# A minibinder against a bacterial PIN domain-containing protein

Target sequence: MKRIYLDSNILIAHYSLDRVEEAKKKIVENALAVFAELKDIQLCTSMWAVTEMVNILVSRKKIDRGAVAEIESQLVSERRLKNLKIHFVEVSPQKDYDFAEFFYHVKQGILKYHSGVGDVIHSVIMKNNSIAYILTFDEKDDFKQIPDLTVLHPKDIKIDE

Starting binder (86 residues): MDESELYKEIIETLKEIIDAMMKKAEKRGMSEDSIKKFEELRKKLDNGDPNDPGSLWEIFIQIILVFDNSYYDDDDDDDIDLRRLR

Folding the sequences together gives this model.
Amino acid sequence: MKRIYLDSNILIAHYSLDRVEEAKKKIVENALAVFAELKDIQLCTSMWAVTEMVNILVSRKKIDRGAVAEIESQLVSERRLKNLKIHFVEVSPQKDYDFAEFFYHVKQGILKYHSGVGDVIHSVIMKNNSIAYILTFDEKDDFKQIPDLTVLHPKDIKIDE
Amino acid sequence: MDESELYKEIIETLKEIIDAMMKKAEKRGMSEDSIKKFEELRKKLDNGDPNDPGSLWEIFIQIILVFDNSYYDDDDDDDIDLRRLR
Repeated sequence: MKRIYLDSNILIAHYSLDRVEEAKKKIVENALAVFAELKDIQLCTSMWAVTEMVNILVSRKKIDRGAVAEIESQLVSERRLKNLKIHFVEVSPQKDYDFAEFFYHVKQGILKYHSGVGDVIHSVIMKNNSIAYILTFDEKDDFKQIPDLTVLHPKDIKIDE
Repeated sequence: MDESELYKEIIETLKEIIDAMMKKAEKRGMSEDSIKKFEELRKKLDNGDPNDPGSLWEIFIQIILVFDNSYYDDDDDDDIDLRRLR
């Protein structure tokens, strides 16, 4: 089972109604259609990715708070993108002591890497859940400096011949 | 007790995270509103309830959201065309 973590920008593109995101939405929809034909794939995300999506939609894209709340509620309750099930992983799947370890690793990532802080948080969540693949539009080198991650761009998702 | 020691460790780590994020935000030009919000969150850490670690998670989320809002040029969908957002 190959587990693929969805970055918040995948969620944003899927739910967006604005013209700037329309091309990204089509790219995401094509990638999801390919994933629907594959058998040993599990799509994953986290409440961090959902929180990041909500913040971007409200604070940056200025979308109505009620509309964003409906998007969030739909995603969290249905746990699907179109017809594909999304598995929500825990930030720290263990006891309370694991929160201290989680925050420590986030701090270390912030200090060590030039990546964005949100990307560091995604990487720590992924490592805590043994997920090595991230689907993202991130064209900057943000994830390159984080070891043991494989970055998949949705435009590159294709059915093997 | 062990939970009290764990709580102190988390508080110190969150303060270090705030400091690291403020340092990153200063490179991009941090607003006075963002500075005020970070200082408020730092004070909340000093007044937290050791028996309610869930409140620390909420403070952590707020720290990240303040940083994201102060850091417009580094949003996570790449700055393909920030001029179109204006």

The site on this PIN domain-containing protein was mostly helical. One part ran from Trp48 to Arg60, another from Asp98 to Leu111, and Val117, Gly118 and Ile121 lay beyond a short loop. All structures and effects reported here came from a structural model, so they are plausible predictions that no experiment has checked.

The starting binder could not be placed on the target with confidence. Each variant was built on the working design, the best one so far, and compared with it.

## Helix 3 and the C-terminal tail

The first variant, D68E with R83D and L85F, was predicted to boost binding and became the working design. A defined pose emerged, with Glu68 on binder helix 3 hydrogen-bonded to the backbone of target Gly118, despite the like charge of target Glu52 nearby. Glutamate's longer reach may have helped, though no swap was tested alone. Asp83 and Phe85, in the binder's tail, made no steady contact.

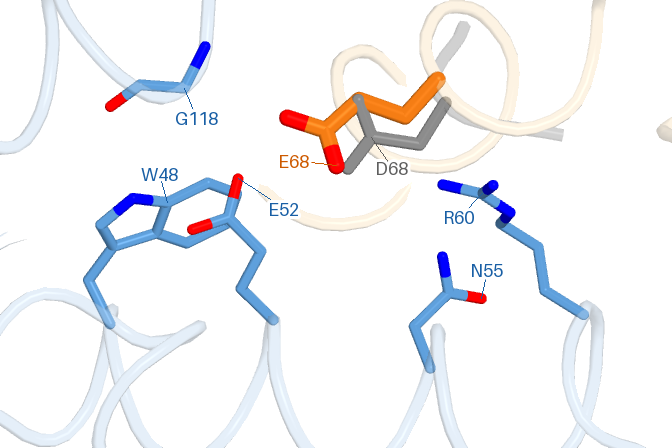
D68E near target Trp48, Glu52 and Gly118, with the old side chain gray, the new one orange and target residues blue. These views use one predicted model apiece and draw its polar contacts as dashes; some don't hold up in repeat predictions, and the text doesn't count them.

Y72A with R84Y was expected to enhance affinity further, and both swaps were kept. Neither position, on helix 3 and in the tail respectively, held a steady contact before or after, and binder Trp57 lost its packing on target Phe99. The contacts did not explain the gain.

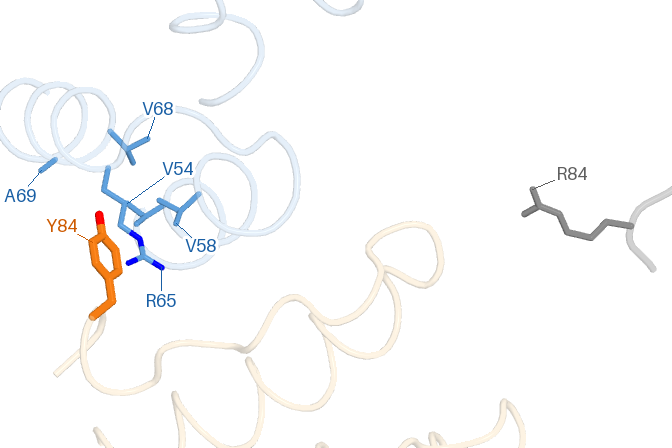
R84Y near target Val54, Val58 and Arg65, with the old binder laid onto the new pose.

## Contacts along helices 1 and 3

Combining E9D, A20R and Y84L was predicted to diminish binding sharply, and no reliable pose remained. On binder helix 1, Glu9 had packed on target Ala100 and Ala20 had grazed target Ile110 and Leu111, while binder Tyr84 had no steady partner. A long, charged arginine may have suited that nonpolar patch poorly, but the swaps were not separated.

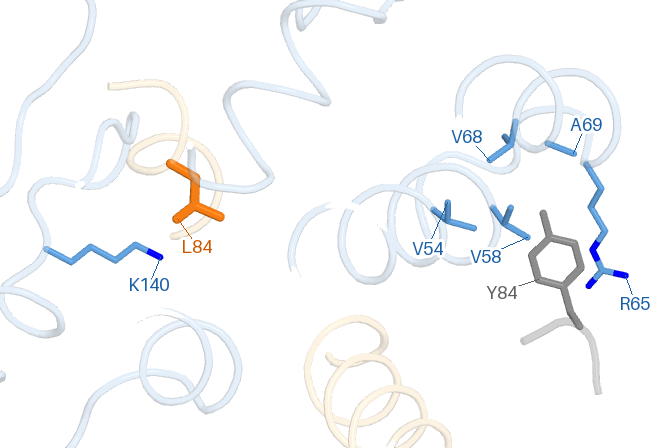
Y84L laid onto the earlier pose, near target Val54, Val58 and Arg65.

For L65Y with E68H, a large reduction in affinity was expected, again with no dependable pose. Binder Leu65 had rested on target Asn55, and Glu68 had supplied the hydrogen bond to target Gly118. Rings at these two helix 3 positions may have crowded the surface or broken that bond.

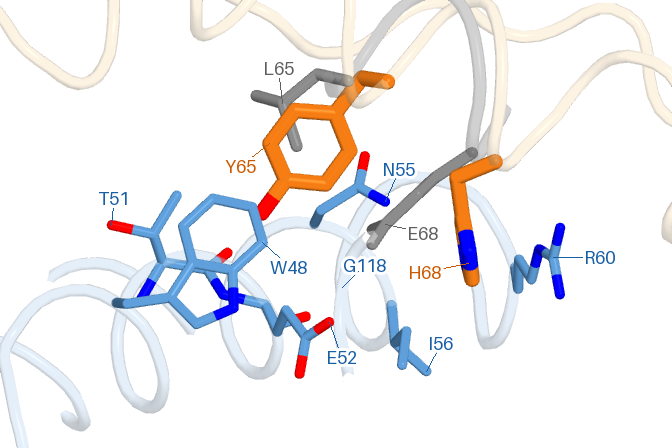
L65Y and E68H beside target Trp48, Glu52, Asn55 and Gly118.

I10F, W57S and E68L together were predicted to diminish binding greatly, leaving the binder without a clear position. Its Ile10 had packed on target Phe99, Ala100 and Phe103, and its Trp57 on target Val91, Phe102 and Phe103. Serine offered little of tryptophan's nonpolar surface, phenylalanine added bulk, and leucine lacked a side-chain hydrogen-bonding group. Any of these could have mattered.

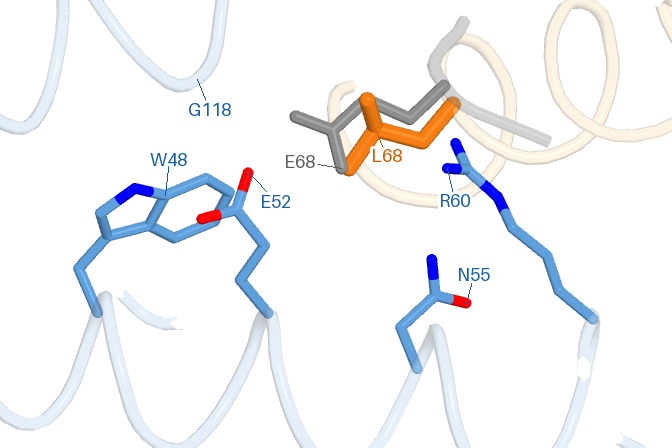
E68L laid onto the earlier pose, near target Trp48, Glu52 and Gly118.

The helix 1 pair L6K and I17M left predicted binding about unchanged and was not adopted. Binder Leu6 had only brushed target Asp98 and Ala100, whereas Lys6 formed a salt bridge with Asp98. Met17 kept isoleucine's contacts with target Phe103 and Lys107 and added Val106. The extra contacts brought no net benefit.

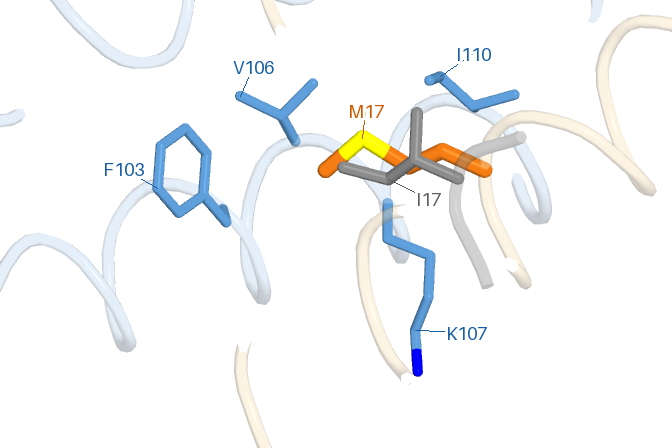
I17M among target Phe103, Val106, Lys107 and Ile110.

A variant carrying I10F, I17L and L65T was expected to reduce affinity severely, and its pose was uncertain. It altered two helix 1 residues that had packed on target Phe103 and put a smaller, polar side chain where binder Leu65 had met target Asn55. Both Phe10 variants had now lost the pose, hinting at limited room, although each carried other swaps.

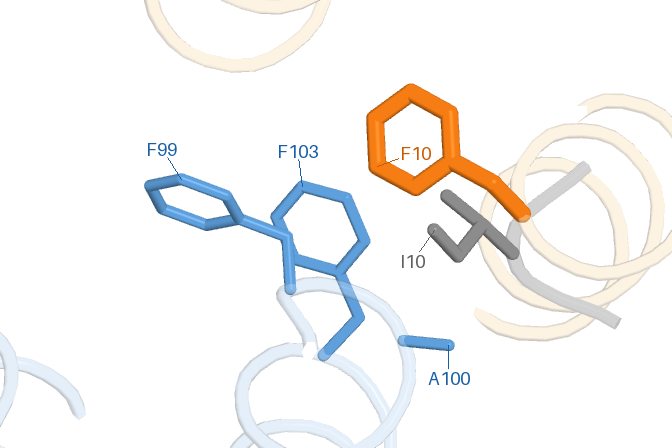
I10F against target Phe99, Ala100 and Phe103.

Predicted binding also diminished steeply with F67H, Y84A and F85I, which gave no trustworthy pose. Only Phe67, on binder helix 3, had held a steady contact, packing on target Val117. The more polar histidine was a plausible cause, but tail swaps had accompanied earlier changes in outcome and could not be dismissed.

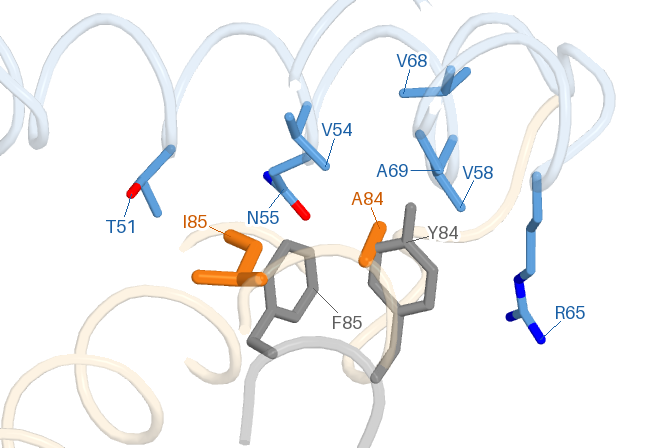
Y84A and F85I laid onto the earlier pose, near target Val54, Val58 and Arg65.

L65A alone was predicted to diminish binding drastically. The leucine's packing on target Asn55 had looked modest, yet trimming it to a methyl group was enough to lose the pose. Together with the tyrosine and threonine variants, this suggested that binder position 65 needed a nonpolar side chain of about leucine's size.

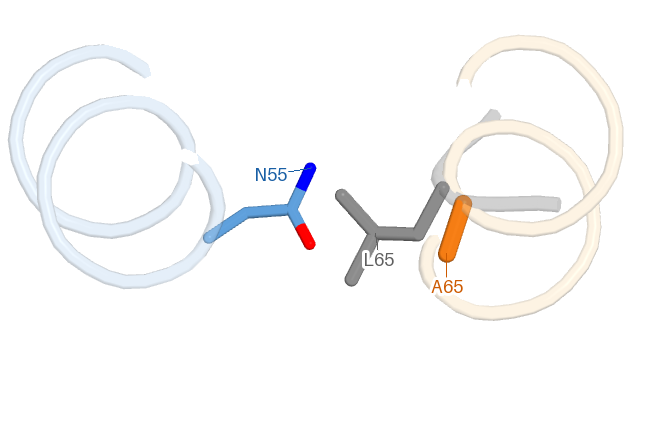
L65A beside target Asn55.

## Helix 1 across Phe103 and Lys107

The single swap L14I was expected to reduce affinity. Both side chains packed on target Phe103, and binder Ile17 gained target Val106. However, binder Met21 lost target Ile110, and binder Phe60 lost target Phe102 and Val106. Branching closer to the backbone may have disturbed how the binder's helices sat together.

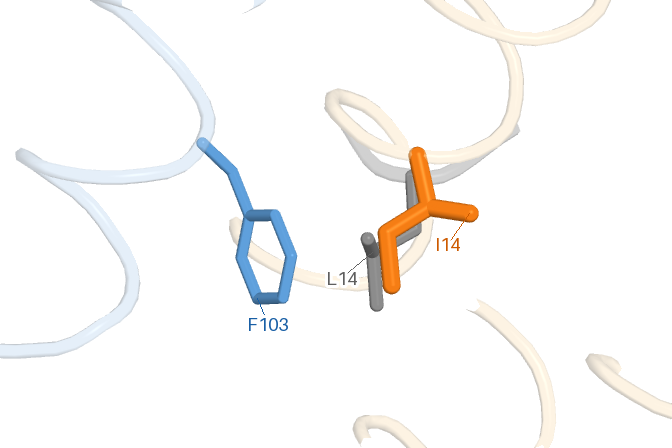
L14I against target Phe103.

Pairing I10A with M21I was predicted to boost binding, and this variant became the working design. Binder Ala10 still reached target Phe99, Ala100 and Phe103, while Ile21 kept target Val117 but gave up Ile110. On helix 3, binder Pro53, Leu65 and Glu68 gained packing on target Phe99, Trp48 and Glu52, respectively. A trimmer helix 1 may have let the binder settle closer, though neither swap could be credited alone.

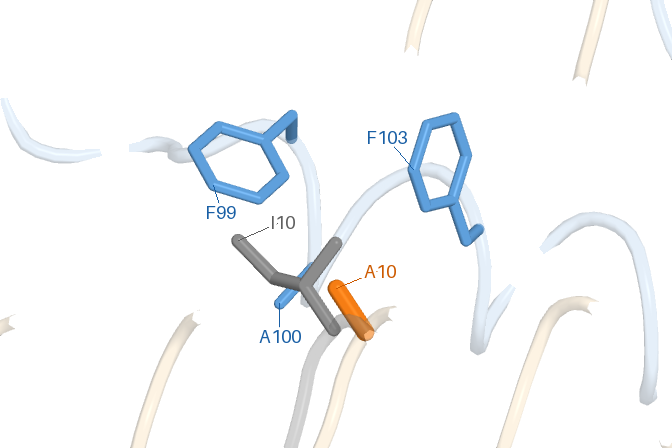
I10A against target Phe99, Ala100 and Phe103.

With I17V and E68D, affinity was expected to be much reduced. Each swap removed one carbon. Binder Val17 no longer reached target Ile110, and Asp68 lost glutamate's packing on target Trp48 and Glu52 while staying near Glu52's negative charge. Binder Ala20, Ile21 and Lys24 gained contacts, but Leu6, Thr13 and Pro53 each lost one. Aspartate may have kept the repulsion without the compensating packing.

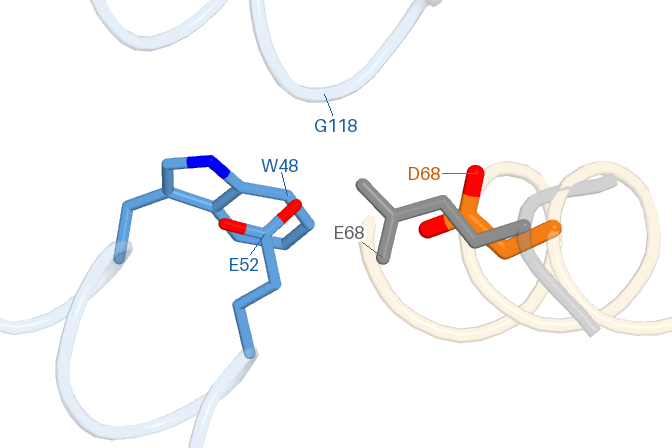
E68D near target Trp48, Glu52 and Gly118.

## Around Phe99

P53E, on its own, was predicted to boost binding greatly and was carried forward. Glutamate packed on target Phe99, as proline had, but the pose shifted. Binder Leu6 and Tyr7 gained contact with Phe99, while binder Ile61 left target Trp48. No salt bridge appeared at position 53, so replacing the rigid proline in helix 3 may instead have allowed a better fit around the ring.

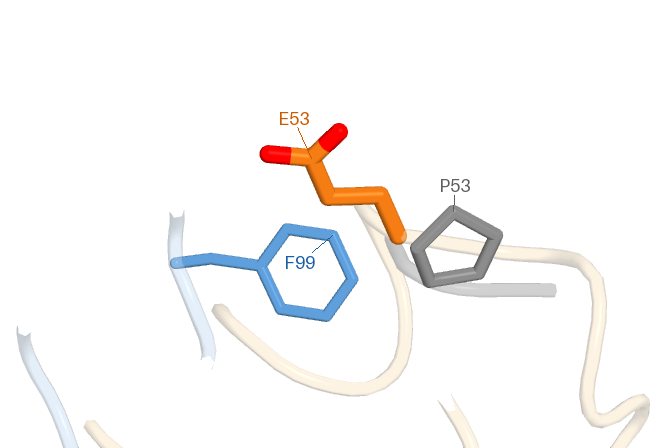
P53E beside target Phe99.

The trio L6K, E53D and I61V was expected to reduce affinity and was set aside. Binder Lys6 again bridged to target Asp98, this time at the cost of leucine's packing on Phe99 and Ala100. Binder Asp53 still met target Phe99, and Val61, like isoleucine, only skimmed target Thr51. As the pose moved, binder Leu65 lost target Trp48 and binder Ala72 lost target Arg60. The salt bridge apparently could not offset the lost packing.

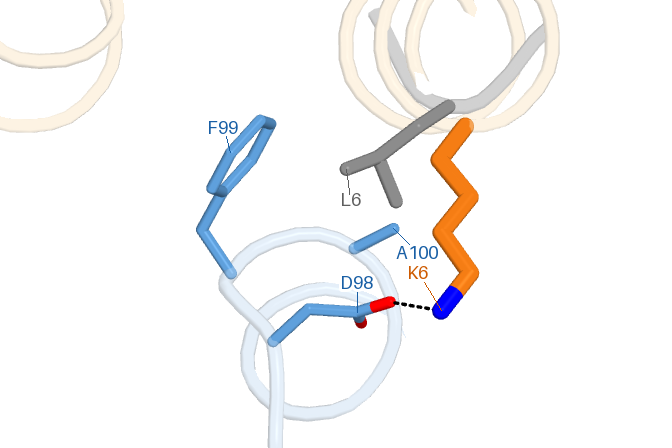
L6K near target Asp98, Phe99 and Ala100.

P50V with L56A made little difference to predicted binding, so the working design stood. Binder position 50, in a loop, had no steady contact with either side chain. On helix 3, Ala56 kept leucine's contact with target Phe99 and added Phe103 in a shifted pose, suggesting some tolerance for a smaller residue.

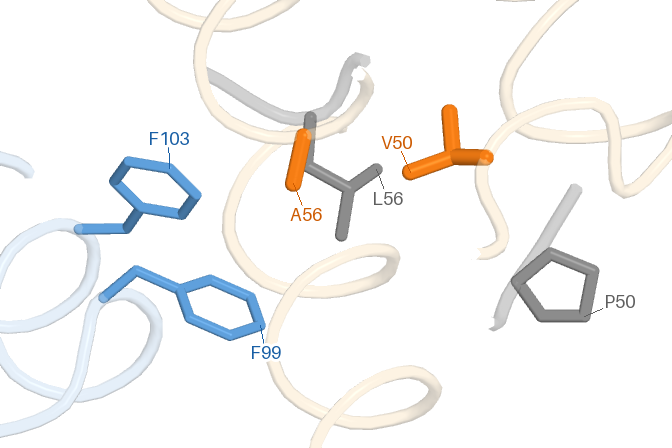
P50V and L56A, with target Phe99 and Phe103.

## The overall interface

The best design was the P53E variant, which carried I10A, M21I, P53E, D68E, Y72A, R83D, R84Y and L85F. Its interface was modelled with confidence, and its predicted affinity was greatly enhanced over the start.

Final binder: MDESELYKEAIETLKEIIDAIMKKAEKRGMSEDSIKKFEELRKKLDNGDPNDEGSLWEIFIQIILVFENSYADDDDDDDIDLDYFR

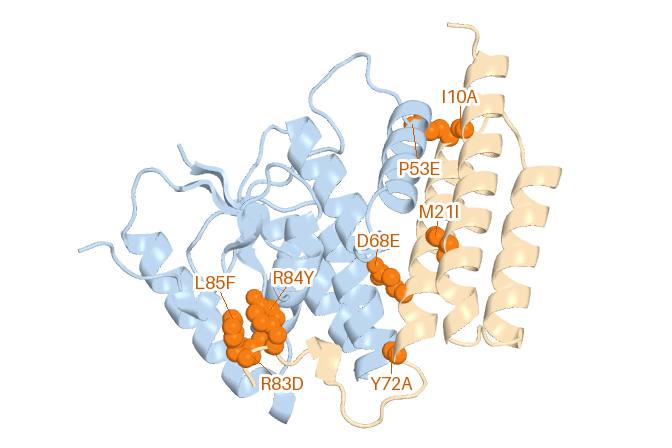
The final complex, with the target pale blue, the binder pale orange and side chains that differ from the start as orange spheres.

The predictions favored broad, mostly nonpolar coverage of target Phe99, Phe102 and Phe103, supplied by binder Leu6, Tyr7, Ala10, Leu14, Ile17, Leu56, Trp57 and Phe60. Binder Ile21, Ile64 and Phe67 covered target Val117, and Leu65 packed on target Trp48 and Asn55. Polar contacts complemented this packing: binder Glu16 paired with target Lys107, binder Lys24 bonded to the backbone of target Ile110 and Tyr113, and binder Asn69 bonded to target Asn55.

Single swaps gave the firmest guidance, favoring glutamate over proline at binder position 53, leucine over isoleucine at 14, and leucine over alanine at 65. Combined swaps pointed more tentatively to a small residue at 10 and glutamate at 68. They also argued against arginine at 20, polar replacements for Trp57 or Phe67, and trading Leu6's packing for a salt bridge.